Scientist: The target is a cupin domain-containing protein from an unclassified Clostridioides, possibly just one domain of it: MVEQIFKLSVPNNERIVKKVISHEDFSYLQIVLNKGDKLAKYLSNANTYITVVRGTLSICLGKQEIHQYNAGILLKIPINTKIDVKNLHDDVLELIVIKVPVS

The starting nanobody, numbered sequentially along its chain, is: EVQLVESGGGLVQPGGSLRLSCTASGMTIDSYTMGWYRQAPGNQRELAATIHVLDGTNYADSVKGRFTISRDKNTVYLQMNSLKPEDTAVYYCHLDGGRVSGGDSDYWGQGTQVTVSS

Co-folded model of the target and the binder:
Amino acid sequence: MVEQIFKLSVPNNERIVKKVISHEDFSYLQIVLNKGDKLAKYLSNANTYITVVRGTLSICLGKQEIHQYNAGILLKIPINTKIDVKNLHDDVLELIVIKVPVS
Amino acid sequence: EVQLVESGGGLVQPGGSLRLSCTASGMTIDSYTMGWYRQAPGNQRELAATIHVLDGTNYADSVKGRFTISRDKNTVYLQMNSLKPEDTAVYYCHLDGGRVSGGDSDYWGQGTQVTVSS
Repeated sequence: MVEQIFKLSVPNNERIVKKVISHEDFSYLQIVLNKGDKLAKYLSNANTYITVVRGTLSICLGKQEIHQYNAGILLKIPINTKIDVKNLHDDVLELIVIKVPVS
Repeated sequence: EVQLVESGGGLVQPGGSLRLSCTASGMTIDSYTMGWYRQAPGNQRELAATIHVLDGTNYADSVKGRFTISRDKNTVYLQMNSLKPEDTAVYYCHLDGGRVSGGDSDYWGQGTQVTVSS
């Protein structure tokens, strides 16, 4: 087949961080966080695109105050940004994260 | 329940190498950030290396270029090259449990002794 097929996980009340595509040119990740879940804080090493697929993203970027973004929002986050991601809401949070290294 | 078990510590001469391993039981670790901390006698526990669930590795300045953290399945490794007497410490495996409420979601191993001496 000419196409490559990648499967996303179906959210099932479990925390998911799935590296769907891991390539030197970009990474594609599926993240599922339940109420009260977070990712460890980190400093971005690539341009980071976060799509909110469902739920509400609670995020702090750099020195900014926490902001909340509903499903349907796409964030572009530049390299060298402190990123702090949480789910502070009842509904499951699903994100697609694409990381594009700076050439 | 959740347990982190370190191994690979020991006595080594300056300039030598060691590889630490940390194996998790009671949970799958691929969705979590993990790290190695170290504590010399009389000092506070300090970060040596982390491997983030989304974004690669980070190192303390004192170990950059000499230590390499990696992950395979339910095991995290710390490759320590060009060891110095200053690296002598108990090395602890750490898992960030990924919860916003309380600091009680973090898990620690029992520690493994690394001694760098002639």

Colleague: Every structure and binding outcome here is a computational prediction, not a measurement.

Scientist: What does L to F at position 54, in the binder's CDR2, do?

Colleague: Computed binding is about unchanged, so L54 stays. Leucine rests against the target's I31, L39 and Y42, and its backbone hydrogen-bonds to target K99. Phenylalanine gives up that bond and Y42 but lies against L29 and K99, apparently an even trade.

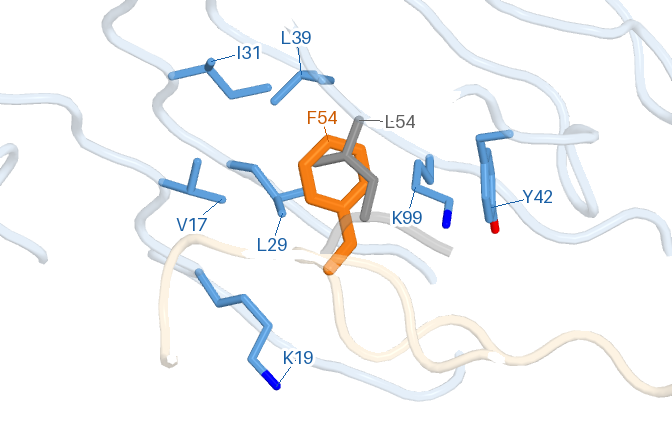
L to F at position 54 near target L29, I31, L39 and Y42, with the old side chain gray, the new one orange and target residues blue. Only one of the repeated predictions is pictured each time, with dashes for its possible hydrogen bonds; the text goes by what most predictions agree on, which may be fewer bonds.

Scientist: And G to Q at position 56, in the same loop?

Colleague: That is computed to be favorable and becomes the working design. Glycine has no steady contact, whereas glutamine hydrogen-bonds to the backbone of target L43 and N45 and leans on N45. Its amide's new partners probably outweigh the loss of binder L54's bond to target K99.

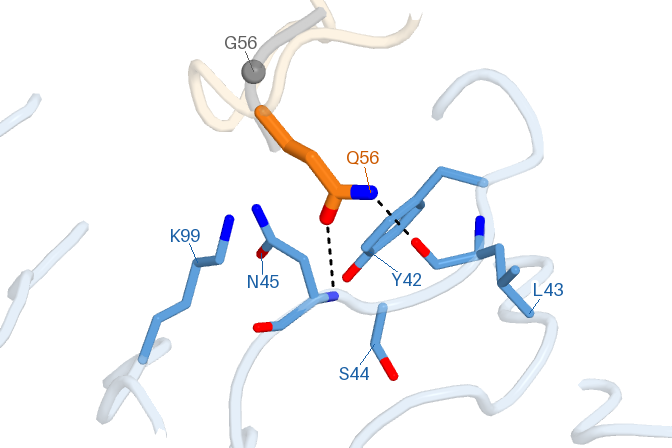
G to Q at position 56, with target L43, N45 and K99.

Scientist: What about Q to S at position 56?

Colleague: It ranks worse, and we keep glutamine. Serine only grazes target N45 and loses both backbone hydrogen bonds, although binder L54 regains its own. Serine is polar but seems too short to bridge the gap.

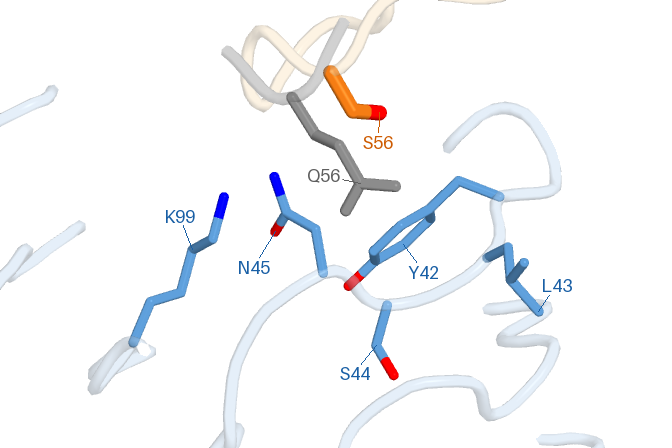
Q to S at position 56, beside target L43 and N45.

Scientist: How does V to A at position 53, also in CDR2, fare?

Colleague: Computed binding goes up, and the edit carries forward. Valine touches target V17 and L39. Alanine keeps only V17 but adds a backbone hydrogen bond to K19, while binder Q56 gains one to target K99. Less bulk may let the loop settle more snugly.

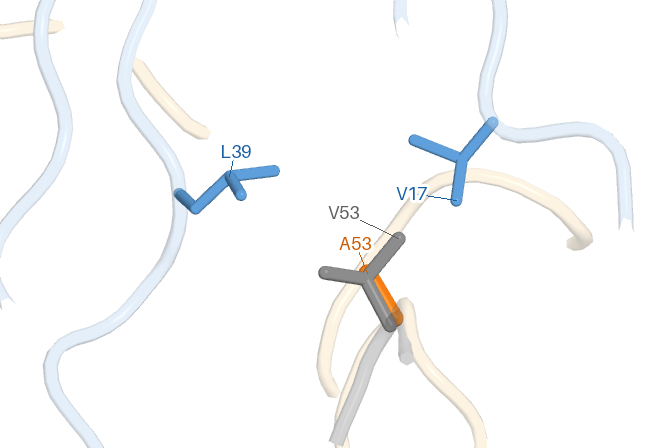
V to A at position 53, with target V17 and L39.

Scientist: Over in CDR1, what comes of Y to F at position 32?

Colleague: The model rates the two about equally, so tyrosine remains. Either ring lies against target R15, which suggests the hydroxyl adds little.

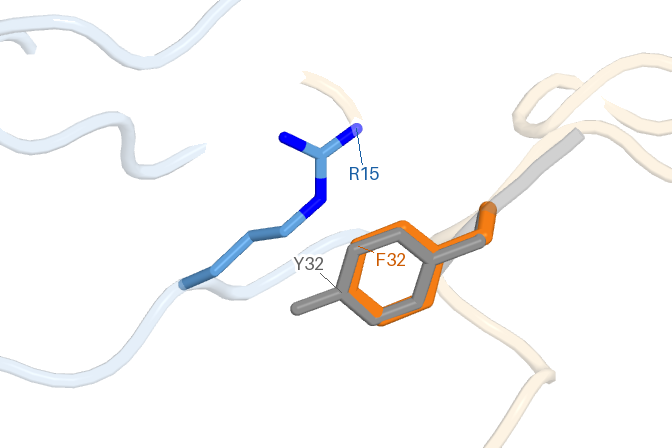
Y to F at position 32, next to target R15.

Scientist: And L to I at position 54?

Colleague: This is a better predicted binder and our new working design. Leucine by now contacts target L29, I31 and Y42. Isoleucine drops I31, while binder H52 picks up target L39. Its different branching may suit the hydrophobic patch, though the contacts alone don't explain the gain.

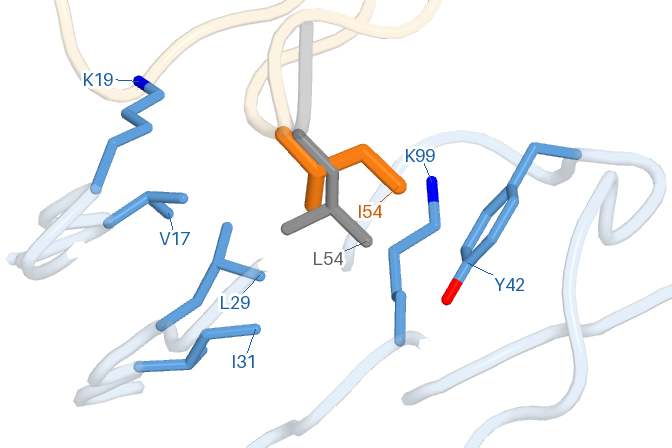
L to I at position 54, among target L29, I31 and Y42.

Scientist: What happens with S to R at position 31, in CDR1?

Colleague: Computed binding goes down, so serine stays. Serine nestles against target R15, I16 and V17 and hydrogen-bonds to the V17 backbone. Arginine gains a salt bridge with E14 and a bond to the R15 backbone, but loses I16 and the V17 bond. Serine's close fit against the strand seems worth more than the added charge pair.

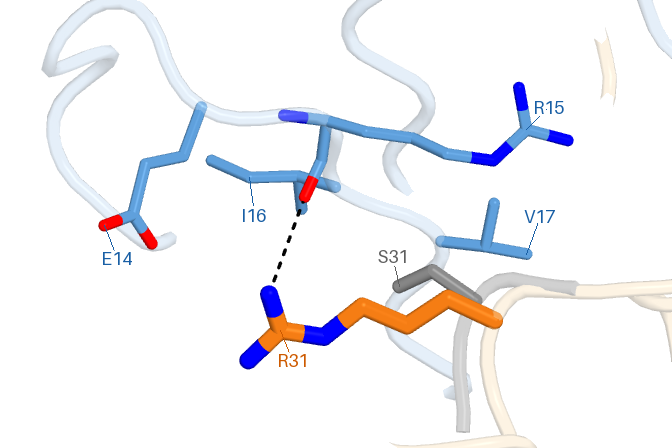
S to R at position 31, with target E14, R15, I16 and V17.

Scientist: In CDR3, what about R to K at position 99?

Colleague: It ranks about level, and arginine is retained. Arginine hydrogen-bonds to the backbone of target K35, rests on G36 and forms a salt bridge with D37. Lysine keeps only the salt bridge, suggesting that charge is what counts.

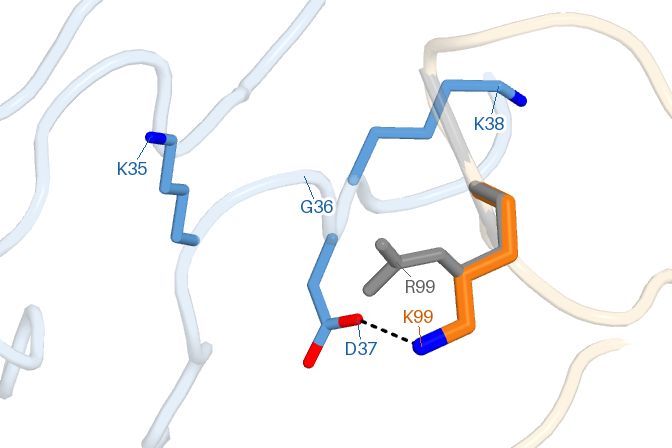
R to K at position 99, near target K35, G36 and D37.

Scientist: And R to V at position 99?

Colleague: By the model it is less likely to bind, so it is dropped. Short, neutral valine cannot pair with target D37 and merely brushes that loop. Binder D96 also loses its salt bridge with target K38, and binder S31 its bond to V17.

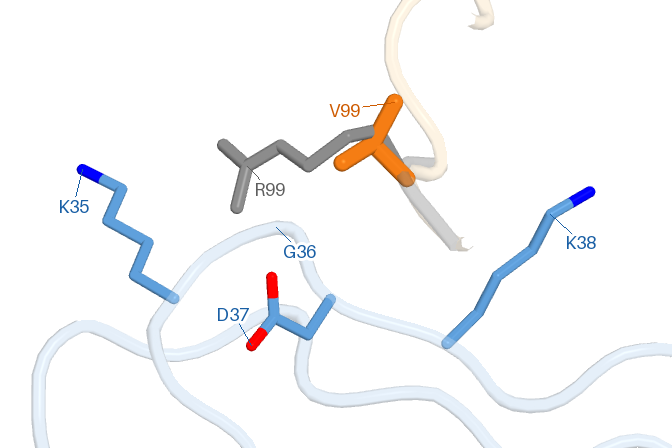
R to V at position 99, with target G36, D37 and K38.

Scientist: What does V to P at position 100, next along CDR3, do?

Colleague: It is computed to be unfavorable, and valine stays. Valine makes a backbone-to-backbone hydrogen bond with target G36 and sits against G36, K38, K86 and L88. Proline touches only K38, and binder G98 loses its bond to target R15. Proline has no backbone NH to donate, which may undo the pairing.

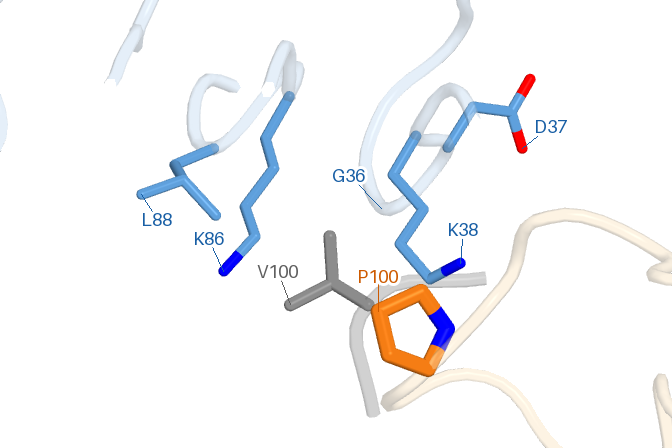
V to P at position 100, amid target G36, K38, K86 and L88.

Scientist: How about R to M at position 99?

Colleague: That makes a poorer predicted binder, so we keep arginine. Methionine is long and flexible, yet it loses the salt bridge and hardly meets target G36, D37 or K38. Length apparently cannot replace positive charge.

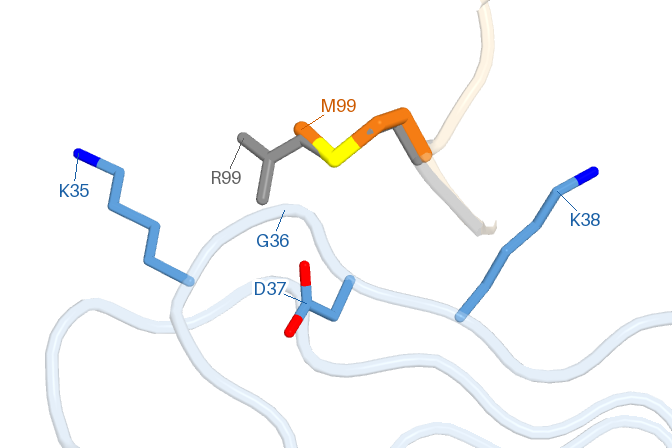
R to M at position 99, facing target G36, D37 and K38.

Scientist: Back in CDR2, what about I to P at position 54?

Colleague: It ranks worse and is set aside. Proline keeps target L29 but swaps Y42 for K19. Despite new contacts from binder Q56 and D96, binder D30 and S31 lose hydrogen bonds to target K19 and V17, and H52 leaves L39. The rigid ring may shift how the loops sit.

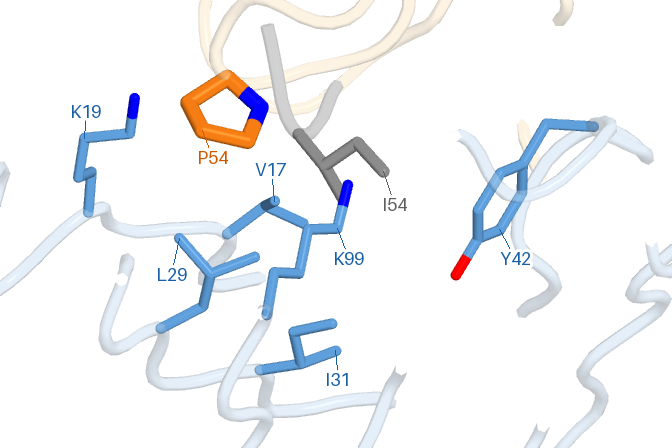
I to P at position 54, with target K19, L29 and Y42.

Scientist: What does Q to G at position 56 do in this background?

Colleague: Computed binding goes down sharply, so Q56 remains. Glutamine now hydrogen-bonds to target K99 and the L43 backbone and touches N45, while glycine just skims K99. Binder I54 gains a backbone bond to that lysine, but the same D30, S31 and H52 contacts disappear. Glutamine seems to steady more than its own site.

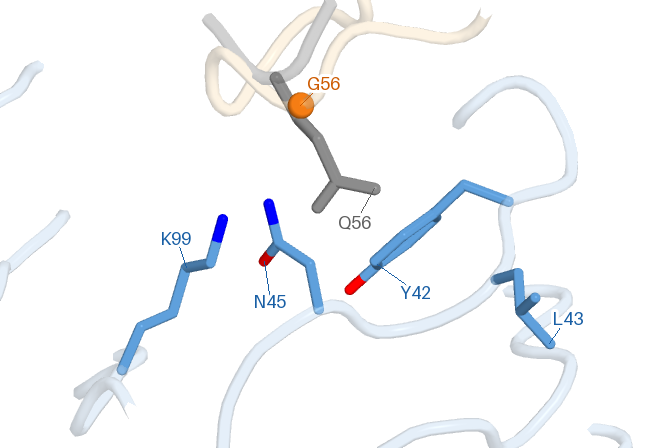
Q to G at position 56, near target L43, N45 and K99.

Scientist: And Q to R at position 56?

Colleague: It is a much poorer predicted binder and isn't kept. Arginine preserves the contacts with target L43 and N45 but loses the hydrogen bond to K99, and binder H52 loses L39. Glutamine can accept a hydrogen bond from lysine, whereas arginine's positive charge probably repels it.

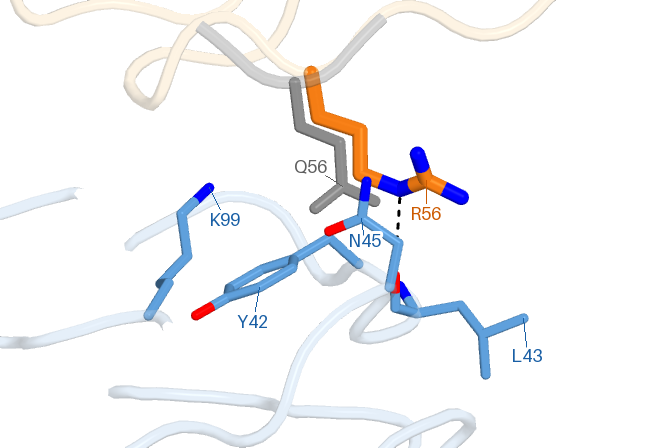
Q to R at position 56, alongside target L43, N45 and K99.

Scientist: What comes of T to I at position 33, in CDR1?

Colleague: It ranks far worse, and threonine stays. Both touch target A40, but binder D96 loses its salt bridge with target K38. A larger side chain without a hydroxyl may disturb that neighboring pair, though the contacts barely account for so large a drop.

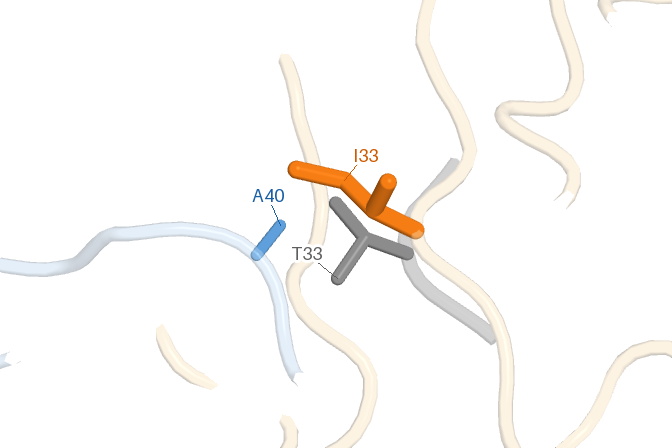
T to I at position 33, beside target A40.

Scientist: And G to D at position 98, in CDR3?

Colleague: The model makes it far less likely to bind, so glycine is retained. Glycine's backbone hydrogen-bonds to target R15 and the K38 backbone. With aspartate, no reliable bound arrangement emerges. This close approach may leave no room for a side chain, especially an acidic one near target D37.

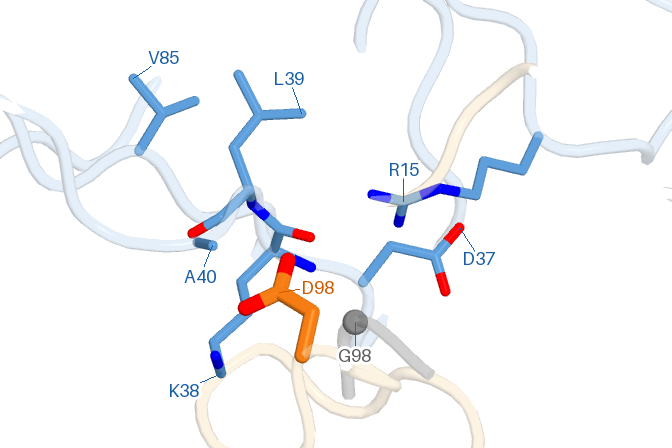
G to D at position 98, overlaid on the earlier design's pose, with target R15, D37 and K38.

Scientist: How does I to K at position 54 fare?

Colleague: It is computed to be strongly unfavorable, and isoleucine stays. Isoleucine rests on target L29 and Y42, while the lysine variant cannot be placed with confidence. Putting a positive charge in a hydrophobic patch flanked by target K19 and K99 is probably costly.

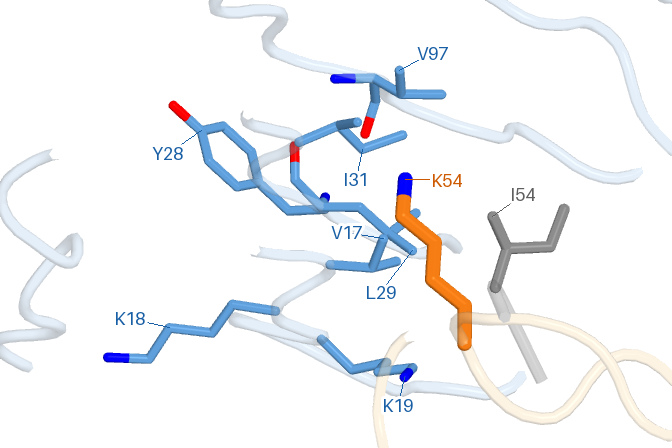
I to K at position 54, overlaid on the earlier design's pose, with target K19, L29 and I31.

Scientist: What about A to Y at position 53?

Colleague: Computed binding goes down steeply, so we keep alanine. Tyrosine retains the contacts with target V17 and K19 and adds L39, and binder Q56 gains a bond to N45. But binder H52 loses L39, and S31 loses its V17 bond and its packing against R15. The ring probably crowds its neighbors out.

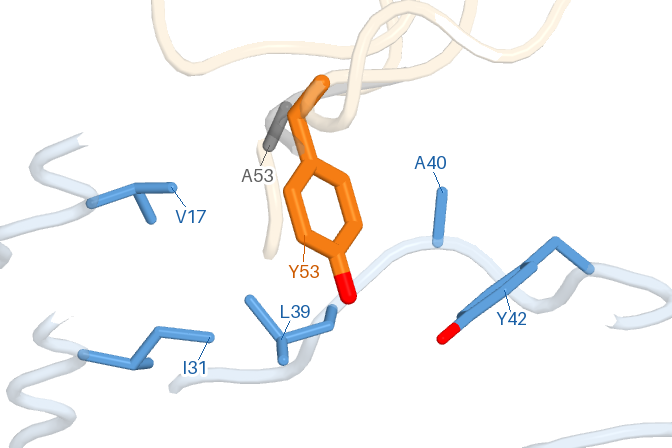
A to Y at position 53, with target V17, L39 and Y42.

Scientist: Which design is best overall?

Colleague: The one with V to A at position 53, L to I at position 54 and G to Q at position 56, all in CDR2. It is a far better predicted binder than the start, with a confidently modelled interface: EVQLVESGGGLVQPGGSLRLSCTASGMTIDSYTMGWYRQAPGNQRELAATIHAIDQTNYADSVKGRFTISRDKNTVYLQMNSLKPEDTAVYYCHLDGGRVSGGDSDYWGQGTQVTVSS

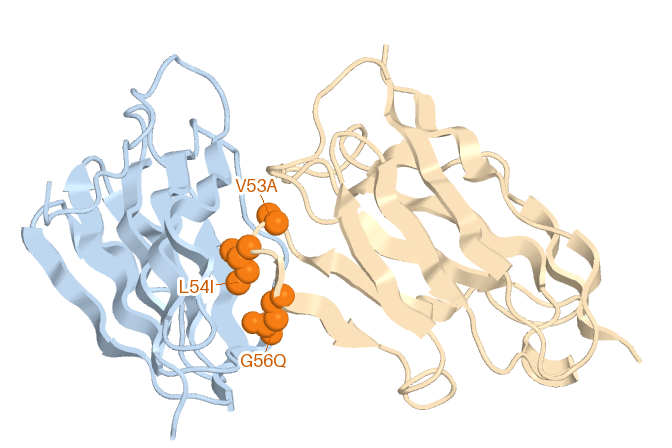
The whole final complex, target pale blue and binder pale orange, with side chains that differ from the start as orange spheres.

Scientist: So what does this target want from a binder?

Colleague: In CDR2, the predictions favor a small residue at 53 against target V17, a hydrophobic one at 54 against L29 and Y42, and glutamine at 56 to reach L43, N45 and K99. Binder H52 and D55, never varied, add packing around target A40 and a salt bridge with K19.

In CDR1, they favor serine at 31 along the target's R15 to V17 stretch, an aromatic ring at 32 and threonine at 33. In CDR3, they favor glycine at 98 and valine at 100 for backbone pairing with target K38 and G36, a positive charge at 99 for D37, and preserving binder D96's salt bridge with K38.

They disfavor bulk at 31, 33 and 53, positive charge at 54 or 56, proline at 54 or 100, very short residues at 56, aspartate at 98 and neutral hydrophobic side chains at 99.